Client: The target is a DUF2218 domain-containing protein from Pseudomonadota: MPAKQAQVSTTHASRYIKRLCKHFAHKVESTWDEQQGVTDFPFGRCVMQADGAQLALHCTADDDTQLERVCWVVTDHLERFSVAVEQGDALSVEWQAA

My starting antibody Fv, numbered sequentially along each chain, is: VH: EVQLVQSGAEVKKPGSSVKVSCKASGGFFLVHAISWVRQAPGQGLEWMGGILVFMDETNYAQKFQGRVTITADESTSTAYMELSSLRSEDTAVYYCARTLLVGGSLYVDSWGQGTLVTVSS VL: NFMLTQPHSVSESPGKTVTISCTRSSGSIRRYSVYWYQQRPGSAPTTVIYRNNNRASGVPDRFSGSIDSSSNSASLTISGLKTEDEADYYCQSSDLARYTLVFGGGTKLTVL

Consultant: Every structure and binding effect here is a computational prediction, with no experimental measurement behind it.

Client: What is your verdict on VH G104R, in CDR-H3?

Consultant: The glycine only grazes target E79. The mutation is unfavourable: predicted binding goes down, so the parent stays. The mutant cannot be placed reliably on the target, leaving the cause unclear.

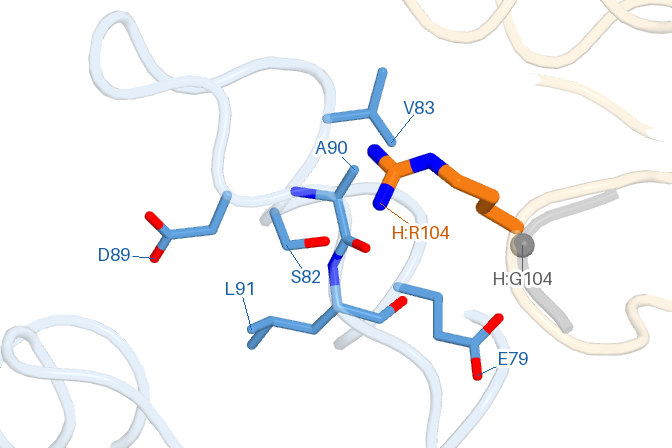
VH G104R overlaid on the parent's pose near target E79, A90 and L91, with the old residue gray, the new orange and the target blue. In every panel, a dashed line is a polar contact in that particular model; only those that persist from model to model count as bonds in the text.

Client: Does VH F54W+L101D disrupt association with the target?

Consultant: In CDR-H2, VH F54 lies against target K27, F41, P42 and F43, with a backbone hydrogen bond to K27. In CDR-H3, VH L101 touches target D76 and E79. Yes, predicted association is disrupted, and the pair is dropped. No dependable pose emerges, but tryptophan may crowd its site, and aspartate may repel the target's acids.

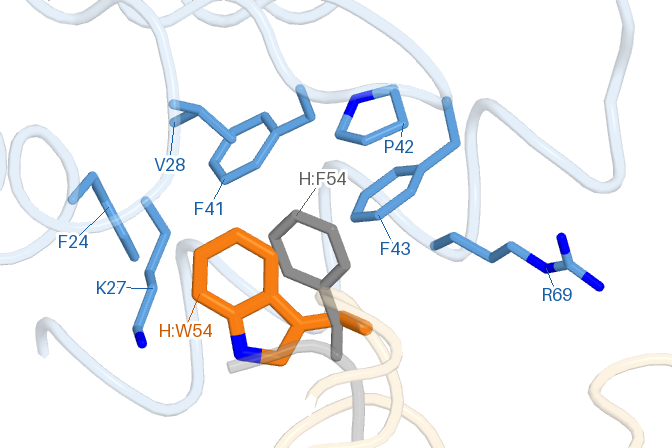
VH F54W beside target K27, F41, P42 and F43.

Client: How does VH E57R + VL Y32N alter recognition?

Consultant: VH E57, in CDR-H2, hydrogen-bonds to target H23 and H77 and forms a salt bridge with R80. VL Y32, in CDR-L1, rests on target V83. Predicted recognition worsens greatly, so neither mutation is kept. The pose is uncertain, though placing arginine near target R80 plausibly turns attraction into repulsion.

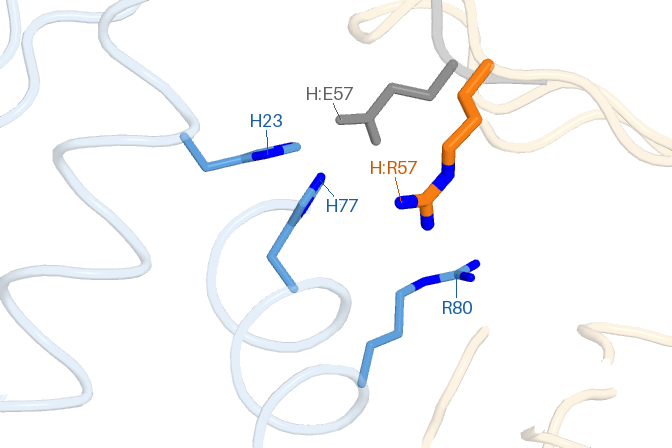
VH E57R beside target H23, H77 and R80.

Client: Might VH H32R+D56G bind more poorly?

Consultant: VH H32, in CDR-H1, contacts target R69 and W72, while VH D56, in CDR-H2, brushes target K27. No, predicted binding is better, and this becomes the parent. The arginine keeps the target W72 contact and adds a salt bridge to D76; the glycine makes no lasting contact. VH F29 gains target Q66 and R69, while VH L101 loses target E79. The new charge pair probably helps, though neither mutation is tested alone.

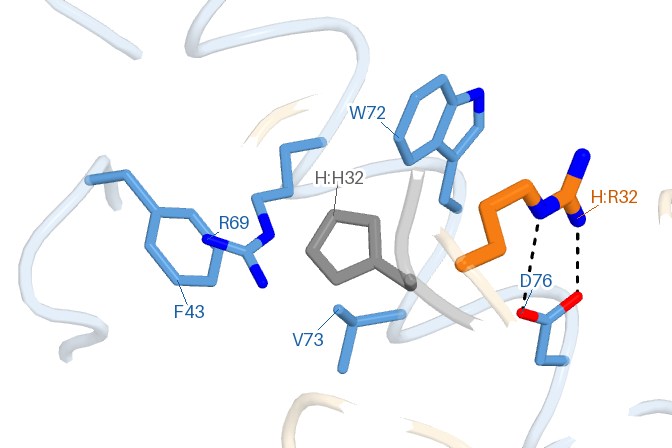
VH H32R beside target R69, W72 and D76.

Client: How would binding shift with VH F29Q+G104R?

Consultant: VH F29, in CDR-H1, now sits against target F43, T65, Q66 and R69, while VH G104 has no stable partner. Binding is predicted to strengthen, and both mutations carry forward. The glutamine makes only light contacts, but the arginine lies against target A90 and hydrogen-bonds to its backbone. That may provide an extra anchor. Since VH G104R alone hurts the starting design, any benefit seems to depend on the accompanying mutations.

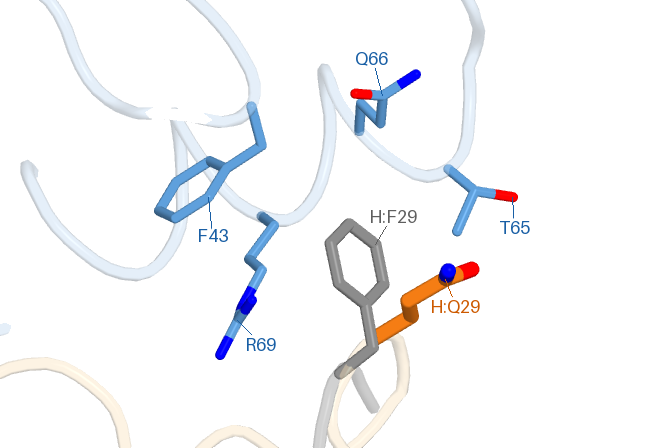
VH F29Q beside target F43, T65, Q66 and R69.

Client: Would VL L101I bind better or worse than the parent?

Consultant: This CDR-L3 leucine has no persistent target contact. The mutant is predicted to bind better and becomes the parent. Isoleucine also stays off the target, but hydrogen bonds appear from VH N59 to target R80 and, through backbone, from VH R104 to target E79. Packing shifts around target D76 and H77. The effect looks indirect, perhaps through altered loop positioning.

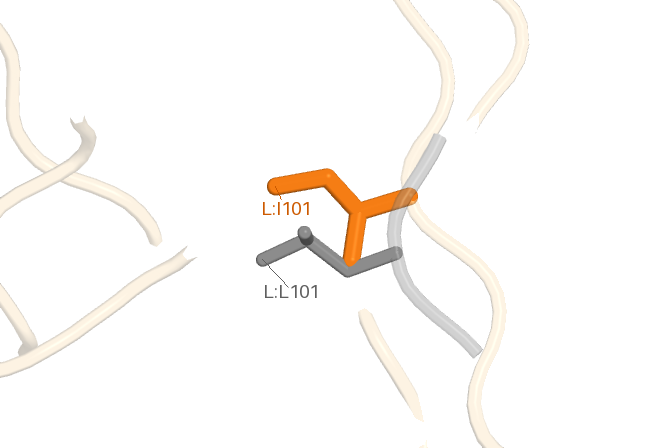
VL L101I, with no target residue near enough to draw.

Client: How do you judge VH L52H+F54V, both in CDR-H2?

Consultant: VH L52 skims target D76 and H77, and VH F54 nestles among target K27, V28, F41, P42, F43 and V73. Unfavourably: predicted binding goes down, so the parent stands. The histidine hydrogen-bonds to target D76, while the valine contacts target F43, R69, W72 and V73. VH M55 takes over some of the ring's contacts, but probably cannot replace its broad coverage.

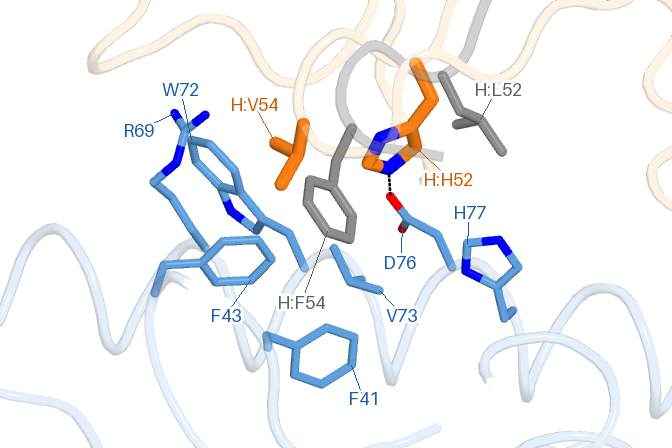
VH L52H+F54V beside target F43, W72, V73 and D76.

Client: Does VH F28M+R32K, in CDR-H1, disrupt association?

Consultant: VH F28 just reaches target R69, and VH R32 engages target W72 and D76. Yes, modelled association is severely disrupted, and the pair is discarded. The methionine holds no contact. The lysine still touches target W72 but pairs with E68 instead of D76, and VH N59 loses its bond to target R80. Positive charge alone may be insufficient here, although the lost phenylalanine could also matter.

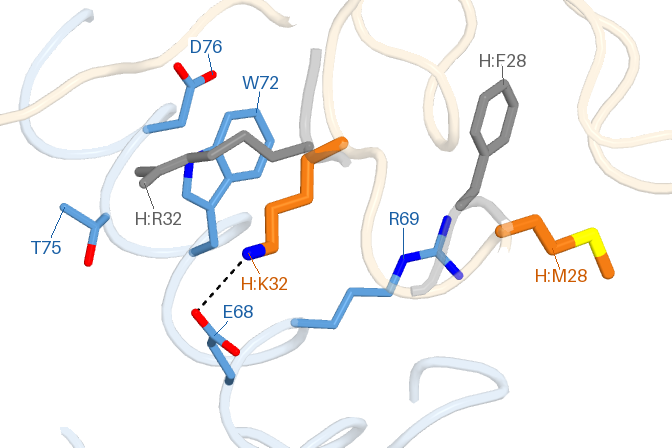
VH F28M+R32K beside target E68, R69, W72 and D76.

Client: What does VH L30I + VL Y99W do to recognition?

Consultant: VH L30, in CDR-H1, lightly touches target W72, and VL Y99, in CDR-L3, leans on target R80. Predicted recognition worsens, so the parent remains. The isoleucine grazes target T65. The tryptophan keeps target R80 and hydrogen-bonds to D76, but VH R32 loses its salt bridge to that aspartate and VH N59 its hydrogen bond. The new bond may come at the expense of better ones.

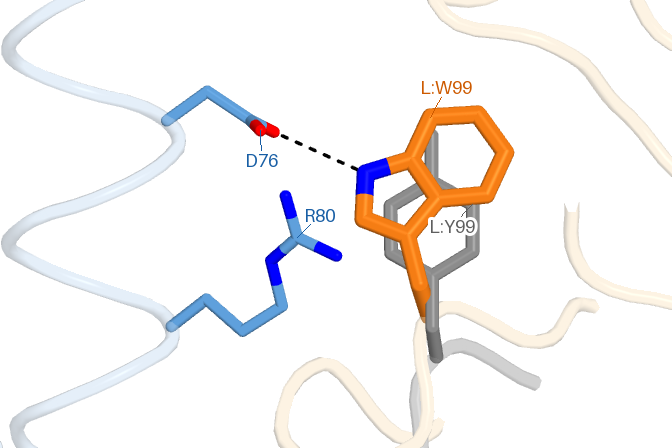
VL Y99W beside target D76 and R80.

Client: Should I expect poorer binding from VL L96A?

Consultant: This CDR-L3 leucine covers target E79, R80 and V83. Yes, poorer binding is expected, so leucine stays. Alanine loses those contacts, and the hydrogen bonds from VH N59 to target R80 and VH R104 to target E79 disappear. Leucine's nonpolar bulk probably steadies the binder against this helix.

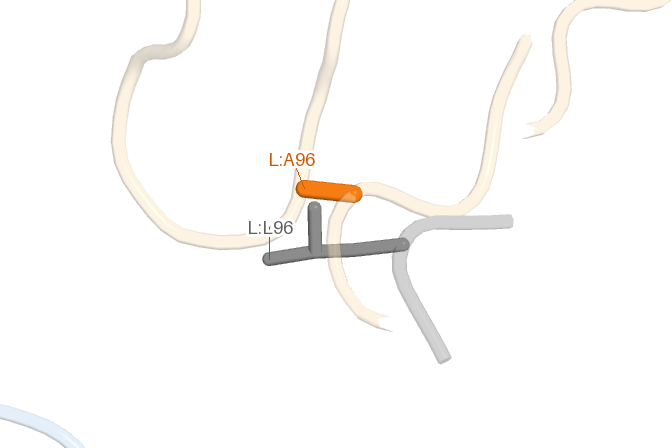
VL L96A, with the parent overlaid on the mutant's pose and no target residue close enough to show.

Client: Would binding shift if the binder took on VH F28N?

Consultant: That CDR-H1 phenylalanine has only a glancing contact with target R69. Predicted binding hardly shifts, and the parent is retained. The asparagine brushes target T65, which VH Q29 releases. The ring seems to contribute little, suggesting that lysine is the main problem in VH F28M+R32K.

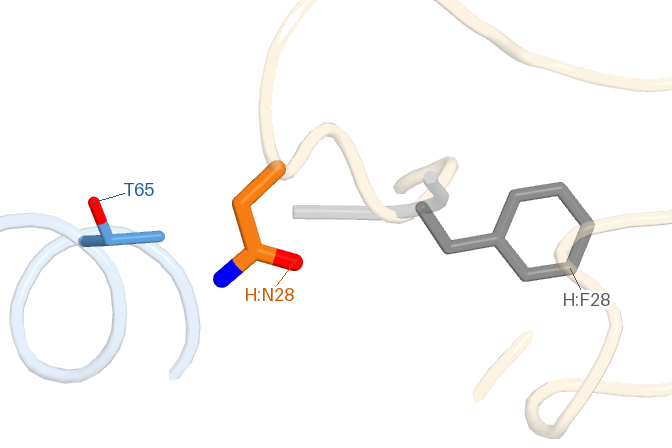
VH F28N near target T65, with the parent overlaid on the mutant's pose.

Client: Is VH L101F+G103D, in CDR-H3, better or worse than the parent?

Consultant: VH L101 rests on target D76, and VH G103 skims target E79 and S92. Predicted binding is far worse, so neither is adopted. The phenylalanine still meets target D76, but the aspartate finds no regular partner. VH R104 loses its bond to target E79 and its contact with L91, and VH N59 loses its bond too. Extra bulk, or an acid replacing flexible glycine near target E79, may displace the loop.

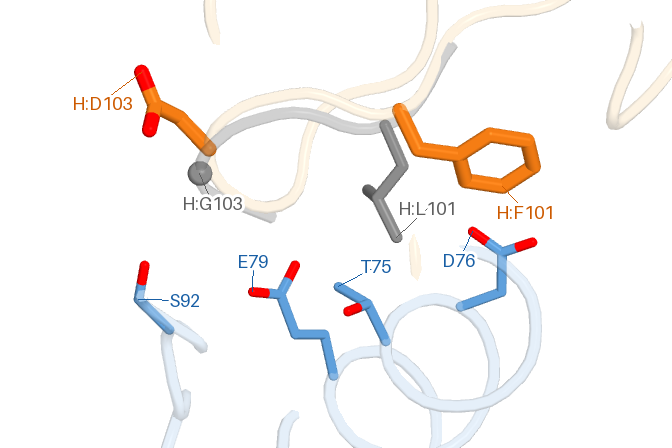
VH L101F+G103D beside target T75, D76, E79 and S92.

Client: What verdict would you give VH L100F?

Consultant: This CDR-H3 leucine makes no sustained contact with the target. Favourable: predicted binding goes up, making this the parent. Phenylalanine does not engage the target either, but VH R32 gains packing against target D76, and VH M55 against target H77. The ring may support the loops from within, though the contacts do not establish that.

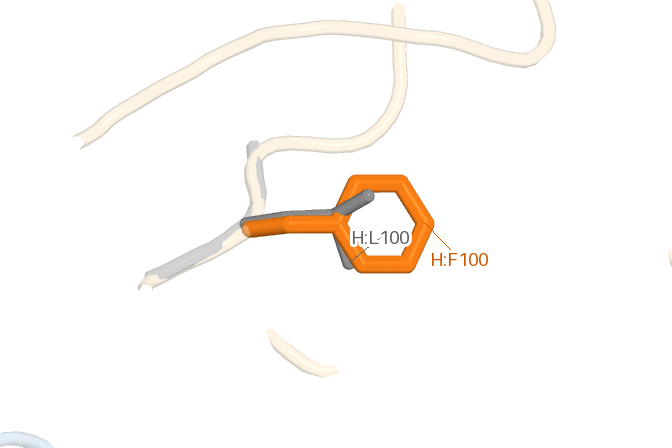
VH L100F, with no target residue within drawing range.

Client: Is association disrupted by VH V53L+L101Y?

Consultant: VH V53, in CDR-H2, grazes target R69, and VH L101 now fits against target T75 and D76. Yes, predicted association suffers greatly, and the parent stays. The new leucine still only grazes target R69. The tyrosine hydrogen-bonds to target E79, while VH R104 loses its own bond there and its contact with target L91. VH N59 again loses its bond. Both mutants with an aromatic at VH 101 share these losses, suggesting a ring fits poorly, though neither isolates it.

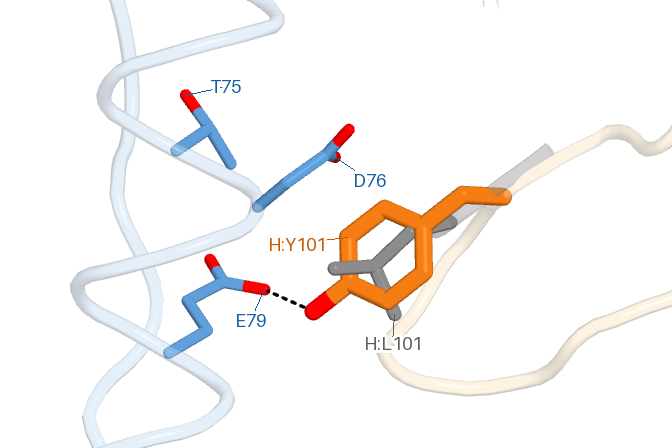
VH L101Y beside target T75, D76 and E79.

Client: How does VH R104K + VL R98K change recognition?

Consultant: VH R104 lies along target E79, A90 and L91, hydrogen-bonding to the first two. VL R98, in CDR-L3, scarcely reaches target R80. Modelled recognition worsens, so both arginines stay. VL K98 keeps the faint contact. VH K104 retains the backbone bond with target E79 but loses the packing there and the bond to A90. Arginine's longer, branched end probably suits this site better, though the VL mutation may contribute.

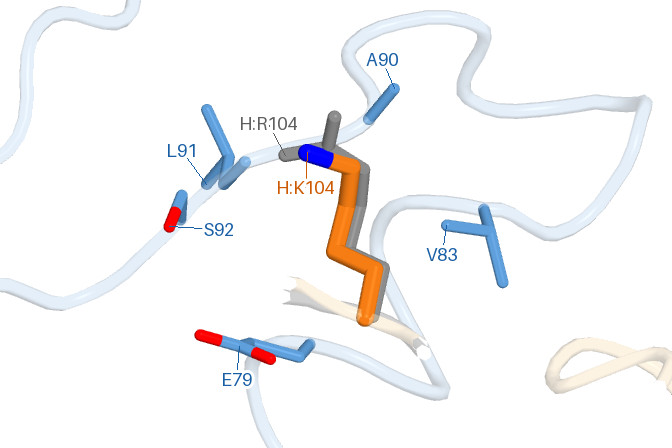
VH R104K beside target E79, A90 and L91.

Client: Which design is best overall?

Consultant: VH F29Q+H32R+D56G+L100F+G104R with VL L101I is predicted to bind far better than the start, with a confidently modelled interface. Its sequence is: VH: EVQLVQSGAEVKKPGSSVKVSCKASGGFQLVRAISWVRQAPGQGLEWMGGILVFMGETNYAQKFQGRVTITADESTSTAYMELSSLRSEDTAVYYCARTFLVGRSLYVDSWGQGTLVTVSS VL: NFMLTQPHSVSESPGKTVTISCTRSSGSIRRYSVYWYQQRPGSAPTTVIYRNNNRASGVPDRFSGSIDSSSNSASLTISGLKTEDEADYYCQSSDLARYTIVFGGGTKLTVL

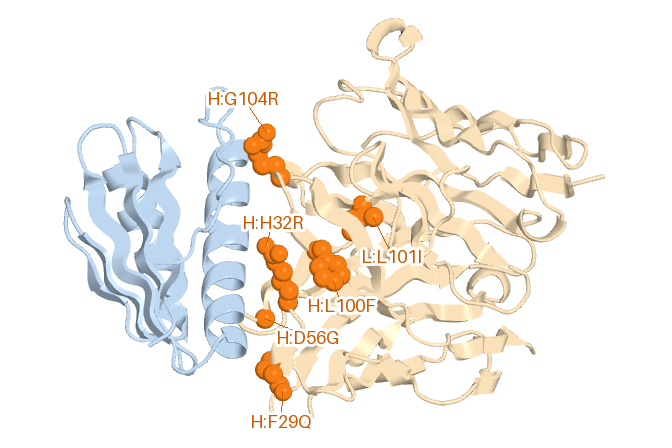
The whole final complex, with the target pale blue, the binder pale orange and side chains that differ from the start as orange spheres.

Client: What does this target want from a binder?

Consultant: The predictions favour nonpolar coverage: phenylalanine at VH 54 against target F41, P42 and F43, methionine at VH 55 against target F24, and leucine at VL 96 against target E79, R80 and V83. They favour arginine at VH 32 for target W72 and D76 and, in this background, at VH 104 for the target's A90 backbone. VH E57 supplies hydrogen bonds to target H23 and H77, VH N59 and VL Y99 hold target R80, and framework VH E74 pairs with target R69. Away from direct contact, phenylalanine at VH 100 and isoleucine at VL 101 help.

They disfavour shrinking VL L96 to alanine. On the less certain evidence of paired mutations, they also argue against lysine replacing either key arginine, reversing the charge at VH 57, and exchanging VH L101 for an acid or an aromatic ring.